Mutations in a nanobody designed against a Sphingobacterium GNAT family N-acetyltransferase

Target sequence: MIKLEPFSSEDFQRLISWVTDAKILVQFAGTKFKYPLSTDQLEAHLNESKRHVFKGVLFPENNVIGHAEIQVDEPGIGLISRVIIGDPNYRGKGLGKELLSAVCKKGFDELNLQQLDLNVYDWNHQAIHCYRQVGFEVIPFKKRITIFNGEEWNVLRMRISKKLN

Starting nanobody sequence: QVQLVESGGGVVQAGGSLRLSCAASGSDFSIYSPAWYRQAPGNVRRLVAAIYADDGSTNYEDSVRGRFTISRDNAENTVSLQMNSLKPEDTAIYYCNVQDAGFIGGFGIPSWGQGTQVTVSS

Residues are numbered sequentially along each chain, without an antibody numbering scheme. The site includes the target's Arg82–Ile85 segment, its Arg91–Gly94 loop, the helices bearing Phe28 and His125, and an aromatic patch around Trp123 and Trp153. The binder's CDR3 runs across much of this surface, while CDR1 and CDR2 lie near the loop and the His125 helix. All structures and binding outcomes here are in silico predictions, not measurements. Each variant is compared with the parent sequence, the best design up to that point.

The first variant carries Ala101Gln in CDR3, where alanine only grazes target Gly92 and Gln126. The model estimates that this mutation diminishes binding. Glutamine packs against Gly92, but binder Asp54 loses its own packing there and its hydrogen bonds to the target backbone at Lys93 and Gly94. The longer side chain may crowd Asp54 away from the loop. The parent is retained.

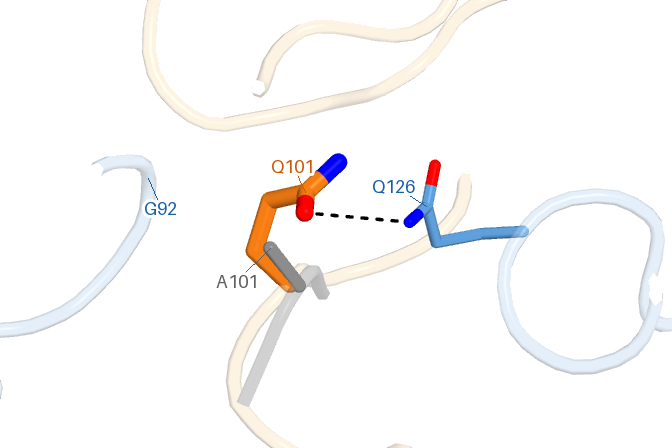
Ala101Gln beside target Gly92 and Gln126, with the old side chain gray, the new one orange and target residues blue. The close-ups each come from a single predicted structure, whose polar contacts are dashed; some don't hold up in repeat predictions, and the text doesn't count them.

The next variant combines Asp55Thr and Pro110Asp. In CDR2, Asp55 hydrogen bonds to target His129 and Gln133, while in CDR3, Pro110 rests on target Trp123 and Trp153. Introducing the pair greatly decreases predicted affinity, and the model cannot place the binder with confidence. Threonine lacks aspartate's charge, and a carboxylate is a poor substitute for a proline ring against tryptophans, so either change could be responsible.

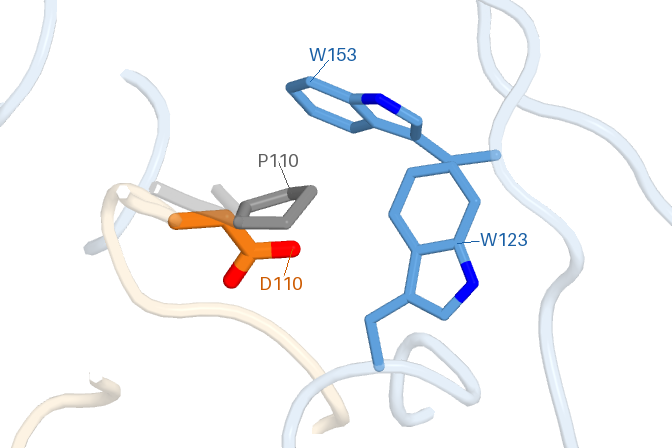
Pro110Asp near target Trp123 and Trp153, with the variant laid onto the parent's pose.

Asp100Ser alters a CDR3 residue that packs against target Arg91 and forms a salt bridge with it. Versus the parent, this variant is probably the weaker binder. Serine merely brushes Arg91 and Gln126. Binder Ile104 gains packing on target Tyr131, but binder Asp54 loses part of its hold on the loop. Loss of the charge pair is the likeliest cause.

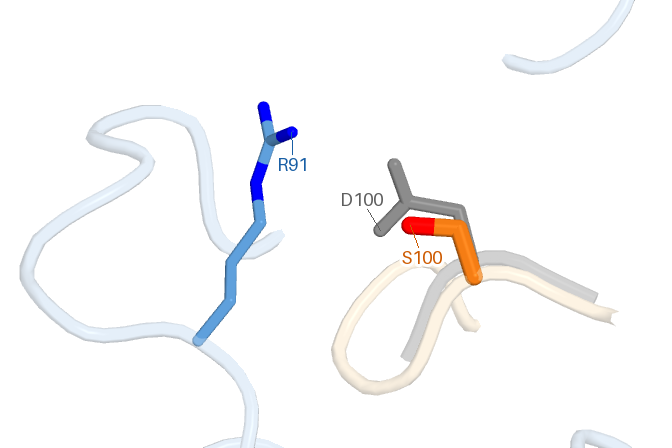
Asp100Ser beside target Arg91.

Ile31Tyr and Pro110Asn are made together. Ile31, in CDR1, leans on target Arg91, and Pro110 lies on the two target tryptophans. The expected effect on affinity is strongly detrimental. Tyrosine packs on target Pro88 instead of Arg91, and asparagine keeps Trp123 but loses Trp153. Both variants that put a polar residue at 110 fare badly, which suggests that proline suits this aromatic surface, although each carries a second mutation.

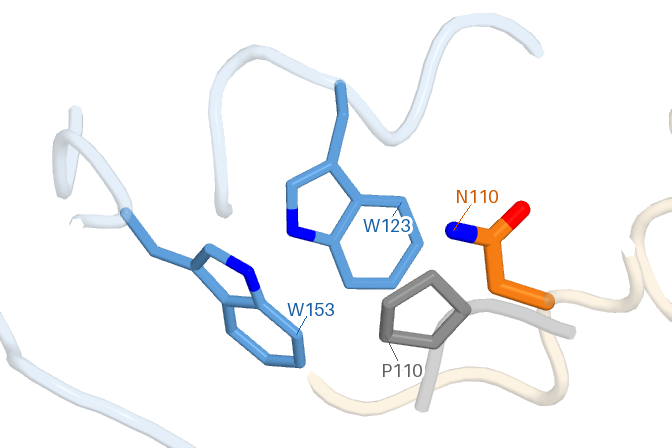
Pro110Asn beside target Trp123 and Trp153.

Ala101Ile places a branched, nonpolar side chain where alanine lightly touches target Gly92 and Gln126. When it is put into the binder, predicted affinity falls sharply. Isoleucine packs on Gly92, the pose shifts, and binder Asp54 loses its packing on Gly92 and its hydrogen bond to the backbone of target Lys93. Since polar glutamine disturbs the same contacts, size is probably the difficulty.

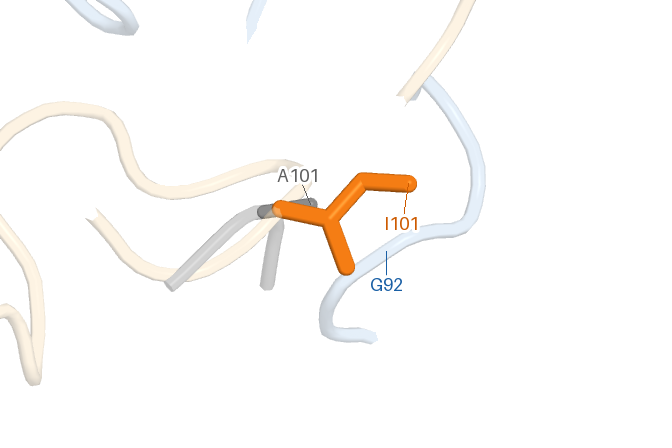
Ala101Ile beside target Gly92, with the parent binder laid onto the new pose.

Gln99Ser shortens a CDR3 side chain that lies along target Asn124, His125 and Gln126. With this mutation, the modelled complex seems more loosely bound. Serine packs only against Gln126, and binder Asp54 again loses hydrogen bonds to the target loop. Glutamine's reach appears to help seat the binder at the start of this helix.

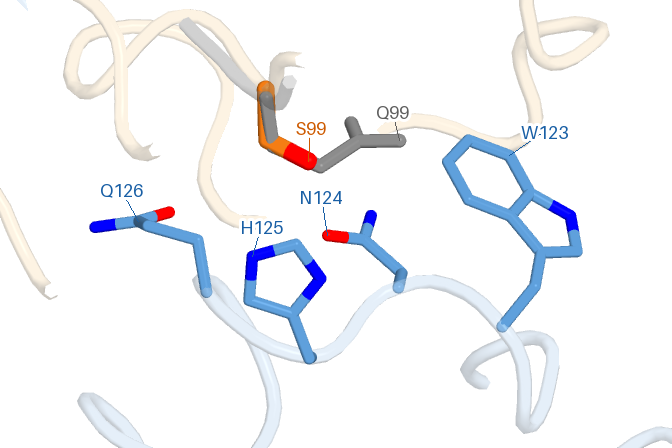
Gln99Ser beside target Trp123, Asn124, His125 and Gln126.

Asp55Asn is paired with Gln99Leu, changing both the partner of target His129 and Gln133 and the residue lying along target Asn124–Gln126. The model estimates that the pair greatly diminishes binding, and it finds no reliable pose. Asparagine keeps aspartate's shape without its charge, while leucine offers bulk without a polar tip. Either loss could matter against this polar helix face.

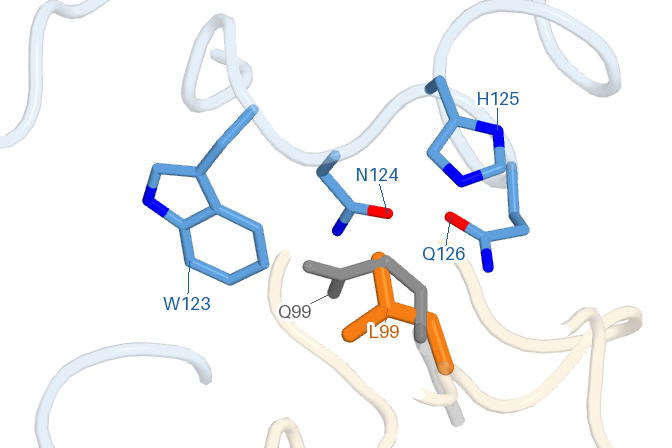
Gln99Leu near target Trp123, Asn124, His125 and Gln126.

Another variant joins Asp55Ala to Gly106Asp. Asp55 bonds to target His129 and Gln133, and Gly106, in CDR3, sits in light contact with target Gln27, Phe28, Asn124 and Tyr131. Introducing both severely decreases predicted affinity and leaves the binding mode uncertain. Alanine cannot make the side-chain hydrogen bonds, and aspartate at 106 may bring charge into a confined space. All three variants lacking Asp55 fare poorly, but none tests it alone.

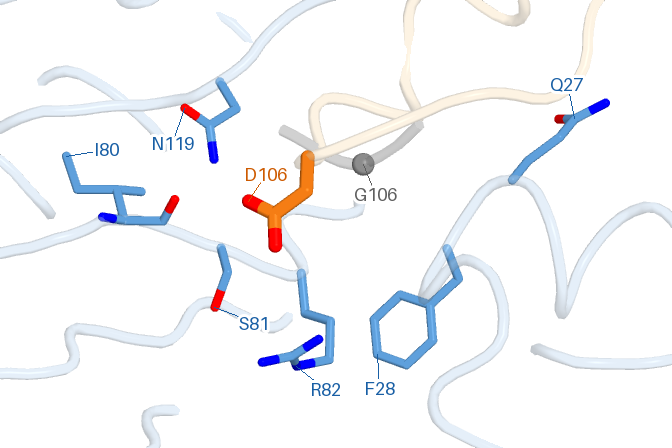
Gly106Asp near target Gln27, Phe28, Ile80, Ser81, Arg82 and Asn119.

Gly105Ser adds a side chain to a CDR3 residue whose backbone hydrogen bonds to the target backbone at Arg82 and Val83, and to target Tyr131. Versus the parent, this variant is probably the stronger binder. The serine hydroxyl bonds to the backbone of Arg82 and Val83, and the main-chain pairing with Val83 persists. Elsewhere, binder Gln99 gains a hydrogen bond to target Asn124, while binder Asp54 loses one to target Gln126. A small hydroxyl seems well suited to the backbone groups available here. Gly105Ser is carried forward in the parent sequence.

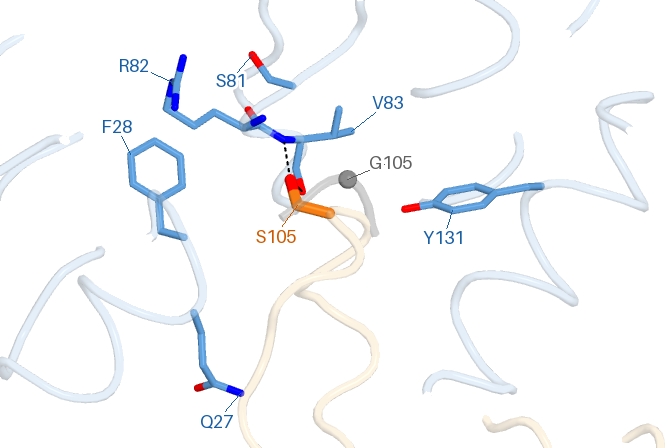
Gly105Ser among target Gln27, Phe28, Ser81, Arg82, Val83 and Tyr131.

Ser105Met then replaces the serine that bonds to target Arg82 and Val83. The expected effect on affinity is strongly detrimental. Methionine packs on Val83 but makes none of serine's hydrogen bonds, and binder Asp54 loses its bonds to target Gly92 and Lys93. Since even glycine pairs with the target backbone here, methionine's bulk probably keeps the two chains apart. Ser105 stays.

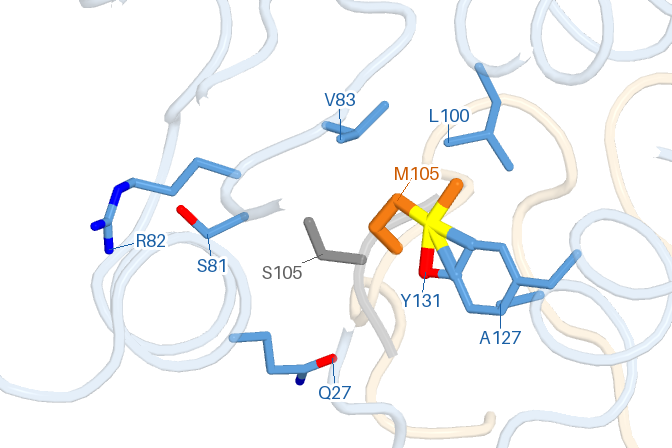
Ser105Met among target Gln27, Ser81, Arg82, Val83, Leu100, Ala127 and Tyr131.

Tyr52Arg and Asp54Thr both lie in CDR2. Tyr52 packs on target His125, Gln126 and His129, and Asp54 hydrogen bonds to the target backbone from Gly92 to Gly94. When both mutations are put into the binder, predicted affinity falls steeply, and no dependable pose emerges. Glycine-rich loops often cradle an anion with their backbone amides, a role threonine cannot fill. Arginine also replaces an aromatic ring with a flexible cation, so the cause may be shared.

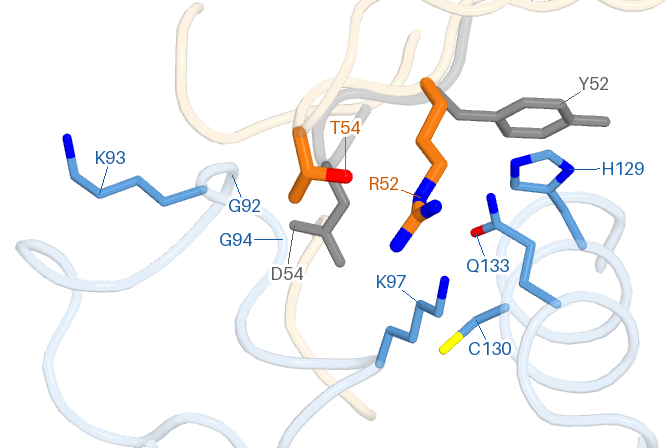
Asp54Thr and Tyr52Arg near target Gly92–Gly94, Lys97, His129, Cys130 and Gln133, with the variant laid onto the parent's pose.

Ala101Leu is combined with Ser111Gln. Both original residues make only glancing contact, Ala101 with target Gly92 and Gln126, and Ser111 with target Lys23. With these mutations, the modelled complex seems much more loosely bound. Leucine skims target Gly96, Gln126, Ala127 and Cys130, while glutamine finds no steady partner. Binder Tyr52 loses its packing on target His125, and binder Asp54 its bond to Gly92. Crowding at 101 would fit the earlier variants there, though Ser111Gln may contribute.

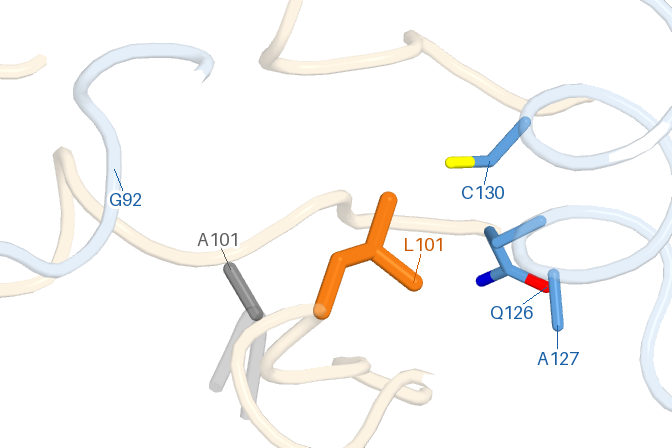
Ala101Leu near target Gly92, Gln126, Ala127 and Cys130.

Asp54Ile and Phe103Leu change the residue bonded to the target's Gly92–Gly94 loop and the CDR3 ring that nestles against target Ile24, Gln27, Phe28 and Ile84. The model estimates that together they greatly diminish binding, and it settles on no clear pose. Isoleucine's side chain cannot hydrogen bond to the loop, and leucine may fill the largely nonpolar pocket less well than phenylalanine. The two effects cannot be separated.

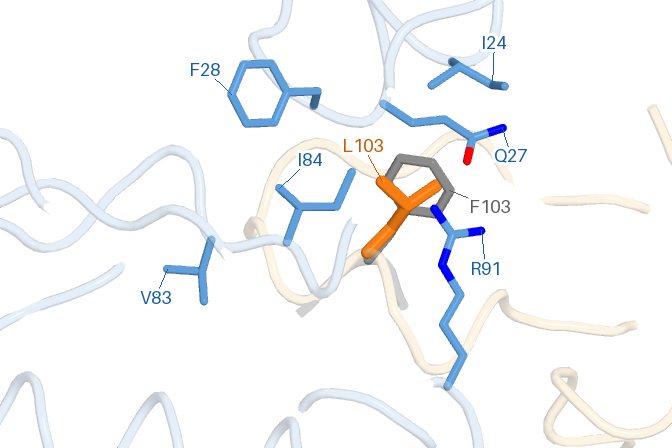
Phe103Leu near target Ile24, Gln27, Phe28, Val83, Ile84 and Arg91.

Gly102Glu and Phe107Asn both fall in CDR3. Gly102 pairs its backbone with that of target Ile85, and Phe107 packs on target Asn119, Tyr121 and Val155 in the current parent. Introducing the pair markedly decreases predicted affinity. Glutamate reaches into the target loop and bonds to the backbone of Gly94 and Leu95, while binder Asp54 loses its bonds to Gly92–Gly94. Asparagine only brushes target Ile85 and Arg91. The two carboxylates may compete for one site, and the lost aromatic packing could add to the cost.

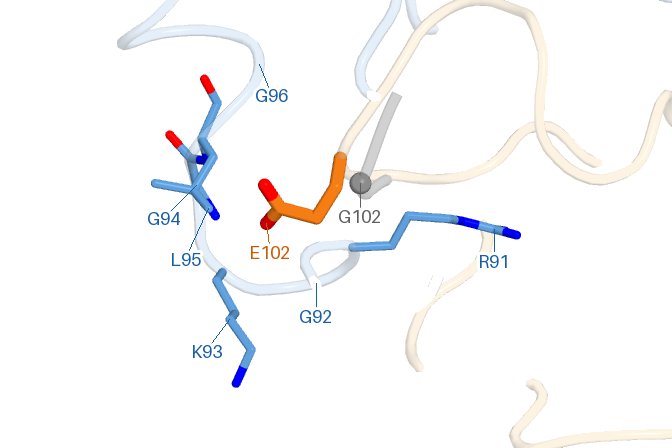
Gly102Glu beside target Arg91–Gly96, with the parent binder laid onto the new pose.

Gly106Ser is paired with Ile109Phe. In the parent, the Gly106 backbone hydrogen bonds to target Tyr121, Asn124 and Tyr131, and Ile109 packs on target Val26 and Phe148. Versus the parent, this variant is probably the stronger binder. Phe109 packs against target Tyr121, Thr146, Phe148 and Trp153, whereas Ser106 makes only light contacts. Binder Phe107 moves away from Tyr121 to pack on target Phe28 and pair with the backbone of target Gln27. A ring at 109 plausibly fits the aromatic patch better, but Ser106 could also help by reshaping CDR3, so neither can take sole credit. Both are kept.

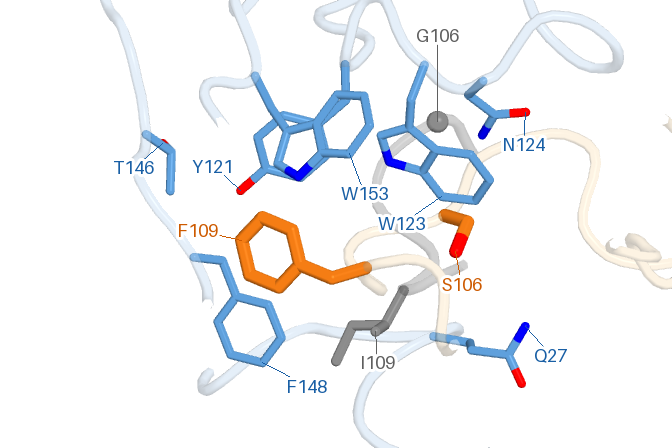
Ile109Phe and Gly106Ser among target Gln27, Tyr121, Trp123, Asn124, Thr146, Phe148 and Trp153.

The best design overall carries Gly105Ser, Gly106Ser and Ile109Phe. It is predicted to bind far better than the starting nanobody, with a confidently modelled interface.

Final nanobody sequence: QVQLVESGGGVVQAGGSLRLSCAASGSDFSIYSPAWYRQAPGNVRRLVAAIYADDGSTNYEDSVRGRFTISRDNAENTVSLQMNSLKPEDTAIYYCNVQDAGFISSFGFPSWGQGTQVTVSS

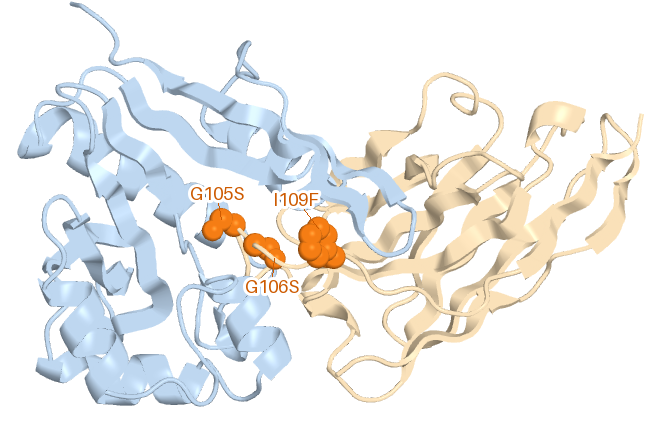
The final complex, with the target pale blue, the binder pale orange and side chains that differ from the start as orange spheres.

Against this target, the predictions favor a CDR3 that pairs its backbone with the target's Arg82–Ile85 segment through Gly102, Ile104 and Ser105, with a small hydroxyl side chain at 105. They also favor an acidic residue at 100 facing target Arg91, glutamine's reach at 99, and a residue as small as alanine at 101. Each of these side-chain preferences rests on single mutations.

Paired mutations suggest the rest less firmly. The best design has aromatic binder residues at 103 and 107 against target Phe28, Phe109 and Pro110 against the patch around target Trp153, and a small, neutral residue at 106. In CDR2, it keeps Asp54 in the target's glycine-rich loop and Tyr52 and Asp55 against target His129. The predictions disfavor bulk at 101 or 105, a competing carboxylate at 102, polar replacements for Pro110, and loss of the binder's acidic side chains, even when the substitute makes new contacts of its own.